The target is a HAD family phosphatase from Fretibacterium.

Target sequence: MIDAVIFDMDGVMFDTETLNMRAWMEAGTLHGYVVTEEMVHAHIGANVQFTRNLMEKHFGPEFDFDAVRADRIRIAFEDIKENGMPVKPGLVELLDWLRGRGFRTAMATSSERRFVDFYLERSGIRHPFDVIVTGDMVTRSKPEPDIFLKAAEELRTEPVRCMVLEDSYNGIRAARAAGTVPVMIPDLLPPTLEMERLFHVKLDSLKEVAPLIEALNSEGGGAS

Starting minibinder sequence: MRIDPDVNLEEKYVFVLAEEDDGRLFIFFVDIEEVDGEFEATVYPKPSIENIEVFPNGEKVDDEELLNAVADFAIESFEEALAQ

Predicted starting complex, target first:
């Protein structure tokens, strides 16, 4: 029985992959290189040094990684300012559905509040959450359960009745440790064997969340 | 095989870049688990750079020697990072 939904912000709510794809390809072109979609996908989720090594090996010794990456960052930021922050498919529909059915909602993110406010403003999403828990509101970060326990407490909802939407390994570990219902929606990295042991279910998109809640609540005799 | 790993101790994984003798670049995501005091690796291929074969989520990968070498290197890299 689900009474509340807790959203992680990064990788669940916002479509940073689309921003980064366009920005890398454009930055490459500015410097005389063809950065393909395959190349962007290949390094998504890896650190900066790995990406440097990959691109330097592919493009050769004349490739100025730092200059291209600086332009990629600038282009992505300008894209957000001009075109807004793109959201994951189904996010707005899900938030509307949850509100219309009386579900309590929270955002739980390791990010600082000012970034949360910026992304919500640029996405056009008006404060849809009953509770927002930022990383500075808890002592221990994921994989410790603290952030999700804090969200459940602020929602006045038992953890076992809270669904957590997450894309990260430490996020799923934290949600399981909190006794919440962890639902994995992969973004950048694949679900692993460990994740399969920890998540309640994996979904391909936010569009599948409302049907899942309906199914779970029908089995448990209805929503609160 | 020349490999420049990205070791993420916090999330317990390793990205591996492998270069074959013919210049092809292969990218692997390697999940690390500790089982009974030993590290075990599960190798997940990533899309490769343009002139390199794409390994879909393990289904098209049948080069056992390459996968074992990647797994061994990922574990060694993870253990080395832990020792720092």
């Amino acid at each position: 029985m689900i009474d509340a939904v807790i959203f992680d912000m990064d990788g669940v709510m916002f479509d940073t992959e689309t921003l980064n794809m366009r920005a890398w390809m454009e930055a490459g072109t500015l410097h005389g290189y063809v950065v393909t979609e395959e190349m962007v996908h290949a390094h998504i989720g890896a650190n900066v040094q790995f990406t440097r090594n990959l691109m330097e090996k592919h493009f050769g010794p004349e490739f100025d990684f730092d200059a291209v990456r600086a332009d990629r960052i600038r282009i992505a930021f300008e894209d957000i300012k001009e075109n807004g922050m793109p959201v994951k498919p189904g996010l707005v529909e899900l938030l509307d559905w949850l509100r219309g059915r009386g579900f309590r909602t929270a955002m739980a993110t390791s990010s600082e509040r000012r970034f949360v406010d910026f992304y919500l403003e640029r996405s056009g999403i008006r404060h849809p959450f009953d509770v927002i828990v930022t990383g500075d509101m808890v002592t221990r970060s994921k994989p410790e359960p603290d952030i999700f326990l804090k969200a459940a407490e602020e929602l006045r909802t038992e953890p076992v009745r809270c669904m957590v939407l997450e894309d990260s390994y430490n996020g799923i570990r934290a949600a399981r440790a909190a006794g919440t219902v962890p639902v994995m929606i992969p973004d950048l990295l694949p679900p692993t064997l460990e994740m399969e042991r920890l998540f309640h279910v994996k979904l391909d998109s936010l569009k599948e969340v409302a049907p899942l809640i309906e199914a779970l609540n029908s089995e448990g005799g209805g929503a609160s | 095989m020349r490999i420049d790993p990205d070791v993420n101790l916090e999330e317990k994984y390793v990205f591996v870049l492998a270069e074959e003798d013919d210049g092809r670049l292969f990218i692997f995501f390697v999940d690390i688990e500790e089982v009974d005091g030993e590290f075990e690796a599960t190798v997940y291929p990533k899309p490769s750079i343009e002139n390199i074969e794409v390994f879909p989520n393990g289904e098209k990968v049948d080069d056992e020697e390459l996968l074992n070498a990647v797994a061994d290197f990922a574990i060694e890299s993870f253990e080395e990072a832990l020792a720092q």

All structures and binding effects described here are computed predictions rather than measurements.

## Design 1: Asp6Lys

Asp6Lys, made on the starting binder as the template, is strongly disfavored by the calculation. Binder Asp6 hydrogen bonds to the backbone and side chain of target Asn47 and rests against target Phe50. The lysine variant has no reliable pose, perhaps because a long, positive side chain cannot reproduce those close hydrogen bonds.

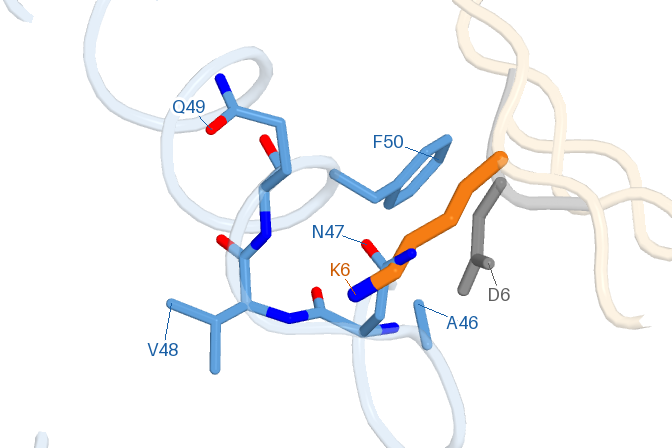
Asp6Lys overlaid on the template pose, with the old side chain gray, the new one orange, and target Ala46, Asn47, Val48, Gln49 and Phe50 blue. The close-ups each come from a single predicted structure, whose polar contacts are dashed; only those that persist from model to model count as bonds in the text.

## Design 2: Glu10Pro

With Glu10Pro, computed binding goes down sharply. Glu10 lies in a binder loop and hydrogen bonds to target Asn170 through its backbone. The variant cannot be placed with confidence, but proline lacks an amide hydrogen and restricts the backbone, so it may disrupt this bond or the loop's shape.

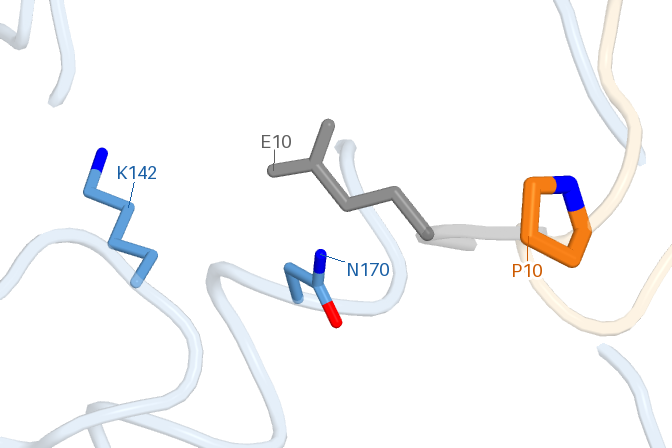
Glu10Pro overlaid on the template pose, near target Lys142 and Asn170.

## Design 3: Tyr44Phe

Tyr44Phe leaves predicted binding about the same, and the template keeps tyrosine. Both rings lie against target Pro190, while only tyrosine reaches target Thr192. The hydroxyl and that extra contact appear to contribute little.

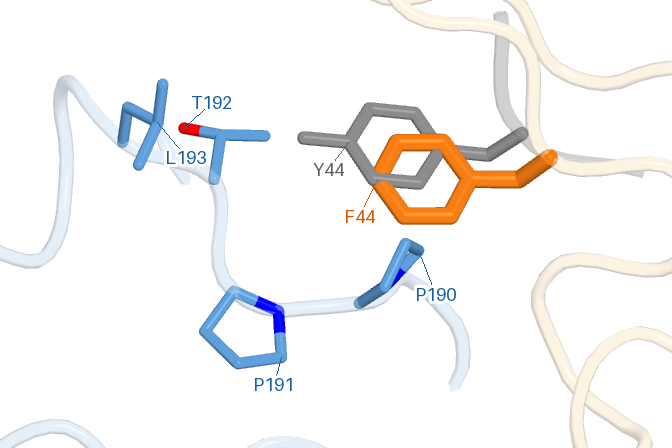
Tyr44Phe beside target Pro190, Pro191, Thr192 and Leu193.

## Design 4: Asp4Phe + Glu11Lys

Asp4Phe + Glu11Lys is expected to reduce affinity greatly. Binder Asp4 only grazes target Phe50 and Asn53, whereas Glu11 forms a salt bridge with target Arg173 and hydrogen bonds to the backbone of target Asn170. No dependable pose emerges. Placing lysine beside arginine is the likelier problem, although the two substitutions are not tested separately.

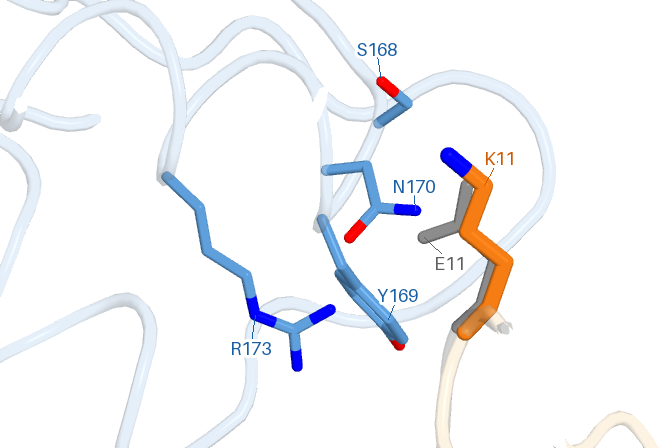
Glu11Lys overlaid on the template pose, with target Ser168, Tyr169, Asn170 and Arg173.

## Design 5: Phe29Ile + Glu50Gly

Phe29Ile + Glu50Gly is computed to be highly unfavorable. Phe29, on the binder's third strand, covers target Tyr169, Leu189 and Pro190, while binder Glu50 has no stable contact. The variant's placement is uncertain. Isoleucine may cover this hydrophobic patch less well, glycine may loosen the fourth strand, or both.

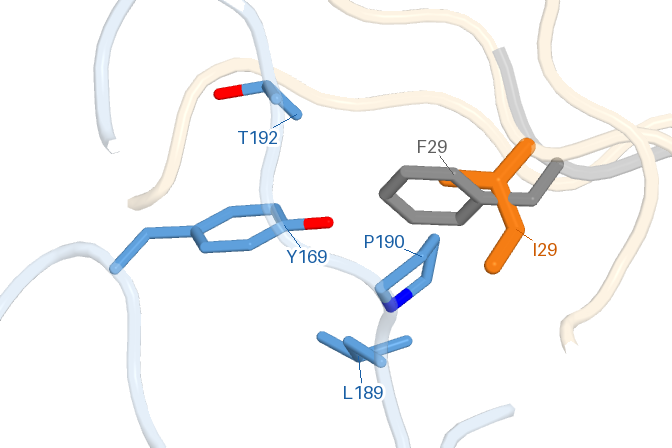
Phe29Ile with target Tyr169, Leu189, Pro190 and Thr192.

## Design 6: Ile52Gly

Ile52Gly is predicted to boost binding and becomes the template. Ile52 sits in a binder loop without a lasting target contact, and glycine merely brushes target His58. Nearby, however, binder Lys46 now meets target Ala42, and binder Val54 meets target Glu38. The benefit is probably indirect, with glycine letting the neighboring chain settle against this target helix.

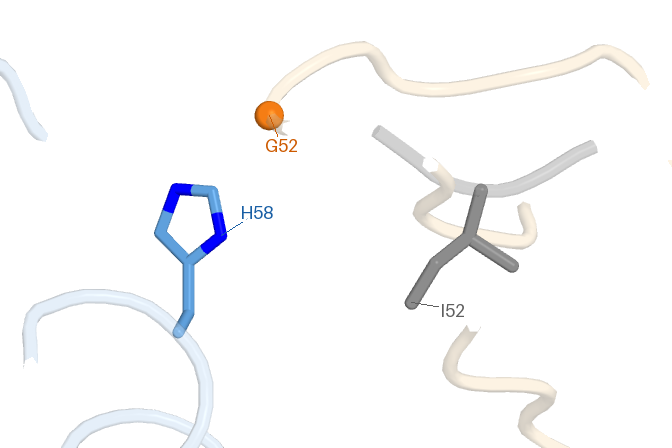
Ile52Gly near target His58, with the previous binder overlaid on the new pose.

## Design 7: Ile27Tyr + Glu33Tyr

The calculation heavily disfavors Ile27Tyr + Glu33Tyr. In the template, Ile27 nestles against target Phe50 and Leu54, and Glu33 forms a salt bridge with target Arg197. Tyrosine could crowd the first site and removes the charge at the second. Without a trustworthy pose or single substitutions, neither can be singled out.

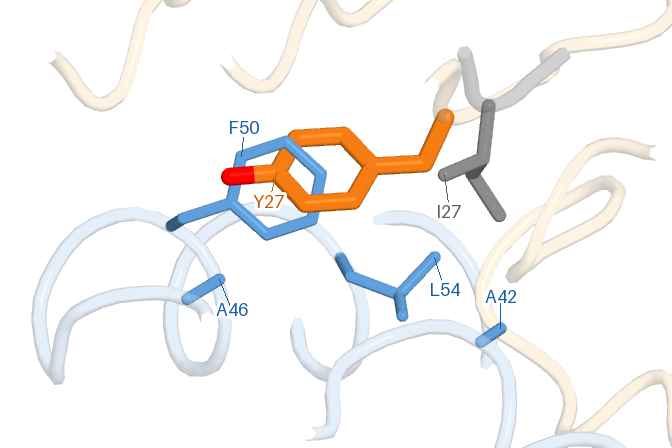
Ile27Tyr overlaid on the template pose, among target Ala42, Ala46, Phe50 and Leu54.

## Design 8: Tyr13Arg + Leu17Tyr

Tyr13Arg + Leu17Tyr is predicted to diminish binding severely. Both positions are on the binder's second strand. Tyr13 hydrogen bonds to the backbone of target Gly45 and contacts target Tyr169 and Leu189, while Leu17 fits against target Phe50, Asn53, Leu54 and Lys57. The variant finds no convincing pose, which could reflect lost aromatic packing at 13, excess bulk at 17, or both.

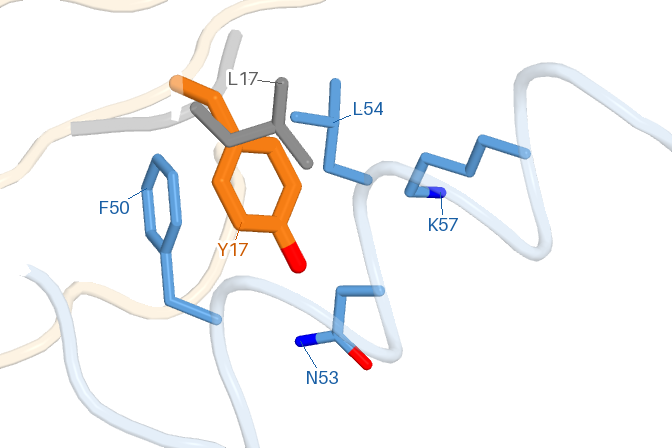
Leu17Tyr overlaid on the template pose, facing target Phe50, Asn53, Leu54 and Lys57.

## Design 9: Tyr13Glu

Computed binding goes down steeply with Tyr13Glu. The complex cannot be modelled reliably, but this substitution isolates binder position 13. Glutamate presumably cannot replace the ring against target Tyr169 and Leu189, and it has no equivalent of the hydroxyl to donate a hydrogen bond to target Gly45.

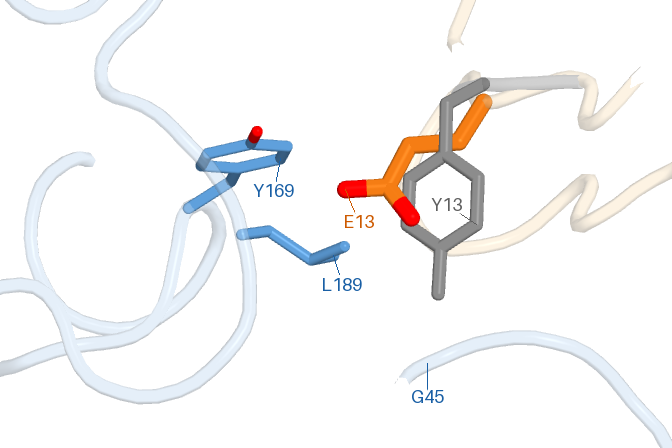
Tyr13Glu overlaid on the template pose, with target Gly45, Tyr169 and Leu189.

## Design 10: Glu10Asp + Pro47Ile

Glu10Asp + Pro47Ile is expected to enhance affinity greatly, and both substitutions join Ile52Gly in the template. The shorter Asp10 keeps the backbone hydrogen bond to target Asn170 and adds one through its side chain. Binder Ile47 settles against target Glu38 and Ala42, which proline only skims. Either substitution could supply most of the gain.

Some contacts disappear along the way: binder Tyr44, Lys46 and Val54 lose their links to target Thr192, His41 and Glu38, respectively.

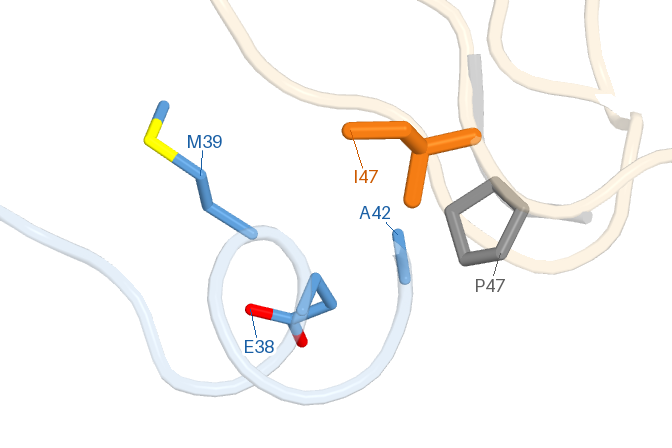
Pro47Ile beside target Glu38, Met39 and Ala42.

## Design 11: Asp10Leu + Glu11Asp

Asp10Leu + Glu11Asp is computed to be very unfavorable. Leu10 gives up the hydrogen bonds to target Asn170, and its backbone bonds to target Arg173 instead. Asp11 retains the salt bridge to that arginine and still bonds to the asparagine, while binder Tyr44 leaves target Pro190. The contacts point toward the loss of a polar side chain at 10, but the shorter acid at 11 may contribute.

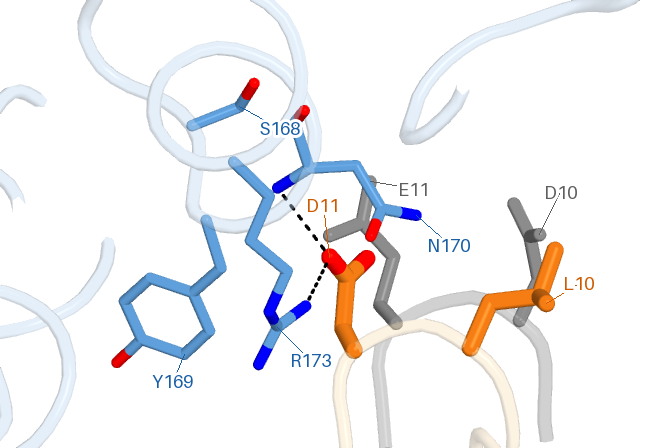
Asp10Leu + Glu11Asp with target Ser168, Tyr169, Asn170 and Arg173.

## Design 12: Asp6Ser

Asp6Ser is favored by the calculation and is carried into the template. Serine preserves the hydrogen bonds to target Asn47 and the contact with target Phe50, and now lies against target Ala46. Binder Tyr13 also gains packing against target Gly45. A small hydroxyl group may allow a closer fit to this target loop while satisfying the same polar partners.

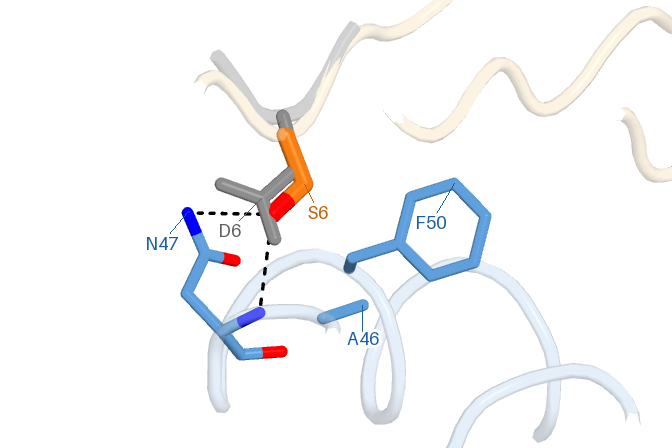
Asp6Ser with target Ala46, Asn47 and Phe50.

## Design 13: Phe15Gln

Phe15Gln is predicted to diminish binding substantially. The binder's phenylalanine spans target Gly45, Ala46, Phe50 and Leu189. Of these, glutamine keeps only Phe50, though it adds a hydrogen bond to the backbone of target Ile44.

Elsewhere, binder Lys46 gains hydrogen bonds to the target backbone at His41 and Ala42, but binder Glu11 loses its backbone bond to target Arg173, and Tyr44 leaves target Pro190. The new polar contacts apparently cannot make up for the ring's broad packing.

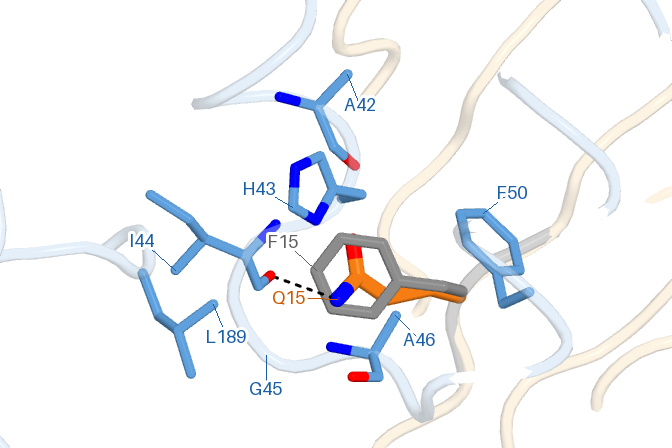
Phe15Gln among target Ile44, Gly45, Ala46, Phe50 and Leu189.

## Design 14: Ser6Ile

Ser6Ile is expected to reduce affinity by a wide margin. No credible pose is found. Isoleucine's side chain cannot hydrogen bond to target Asn47, and its branching may crowd target Ala46 and Phe50. Together with the aspartate and lysine results, this suggests that position 6 needs to be both short and polar.

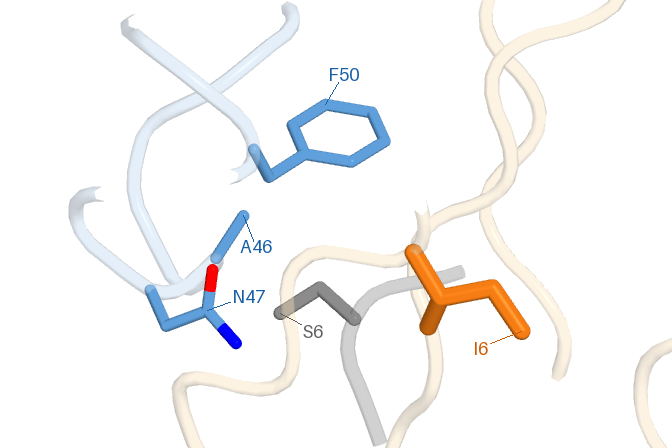
Ser6Ile overlaid on the template pose, beside target Ala46, Asn47 and Phe50.

## Design 15: Asp31Pro

Asp31Pro is computed to be roughly neutral and is not adopted. Proline maintains the contact with target Thr192 and removes a negative charge near target Glu194, but binder Tyr44 loses touch with target Pro190. These effects may cancel, or both may be minor.

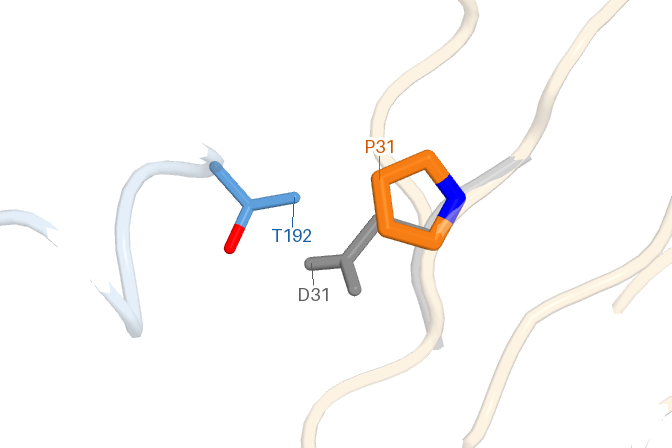
Asp31Pro next to target Thr192.

## The resulting binder and the target's preferences

The best design is Asp6Ser + Glu10Asp + Pro47Ile + Ile52Gly, from design 12. Its interface is modelled with confidence, and its predicted binding is far better than that of the starting binder.

Final sequence: MRIDPSVNLDEKYVFVLAEEDDGRLFIFFVDIEEVDGEFEATVYPKISIENGEVFPNGEKVDDEELLNAVADFAIESFEEALAQ

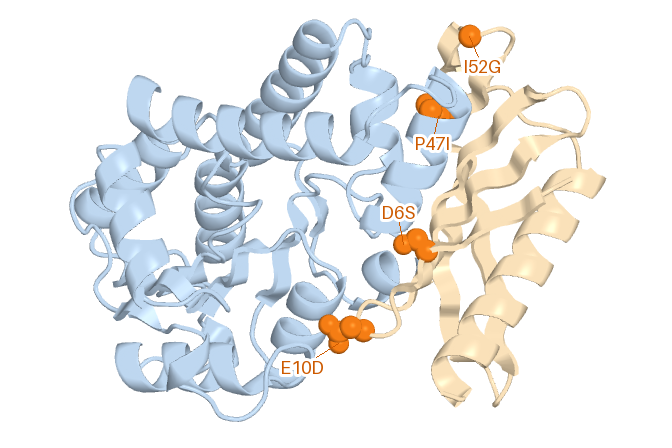
The final complex, with the target pale blue, the binder pale orange and side chains that differ from the start as orange spheres.

The predictions favor a hydrophobic sheet face on the binder. Aromatic rings at 13 and 15 bridge the target's Gly45 loop and Leu189, and polar replacement of either is strongly disfavored. Binder Leu17 and Ile27 cover target Phe50 and Leu54, and Phe29 covers target Tyr169, Leu189 and Pro190, though the evidence for these three comes from paired substitutions.

Around that face, the calculation prefers a short polar residue at 6 for target Asn47, with serine the best tried. It also favors designs with aspartate at 10 for target Asn170, glutamate at 11 for target Arg173, isoleucine at 47 against target Glu38 and Ala42, and glycine in the loop at 52. Binder Glu19 and Glu33 supply salt bridges to target Lys57 and Arg197, while positions 31 and 44 tolerate the substitutions tried.

On these predictions, avoid long or hydrophobic side chains at 6, proline at 10, and trading the rings at 13 or 15 for polar groups. Less certainly, avoid leucine at 10, a positive charge at 11, extra bulk at 17 or 27, and a smaller side chain at 29.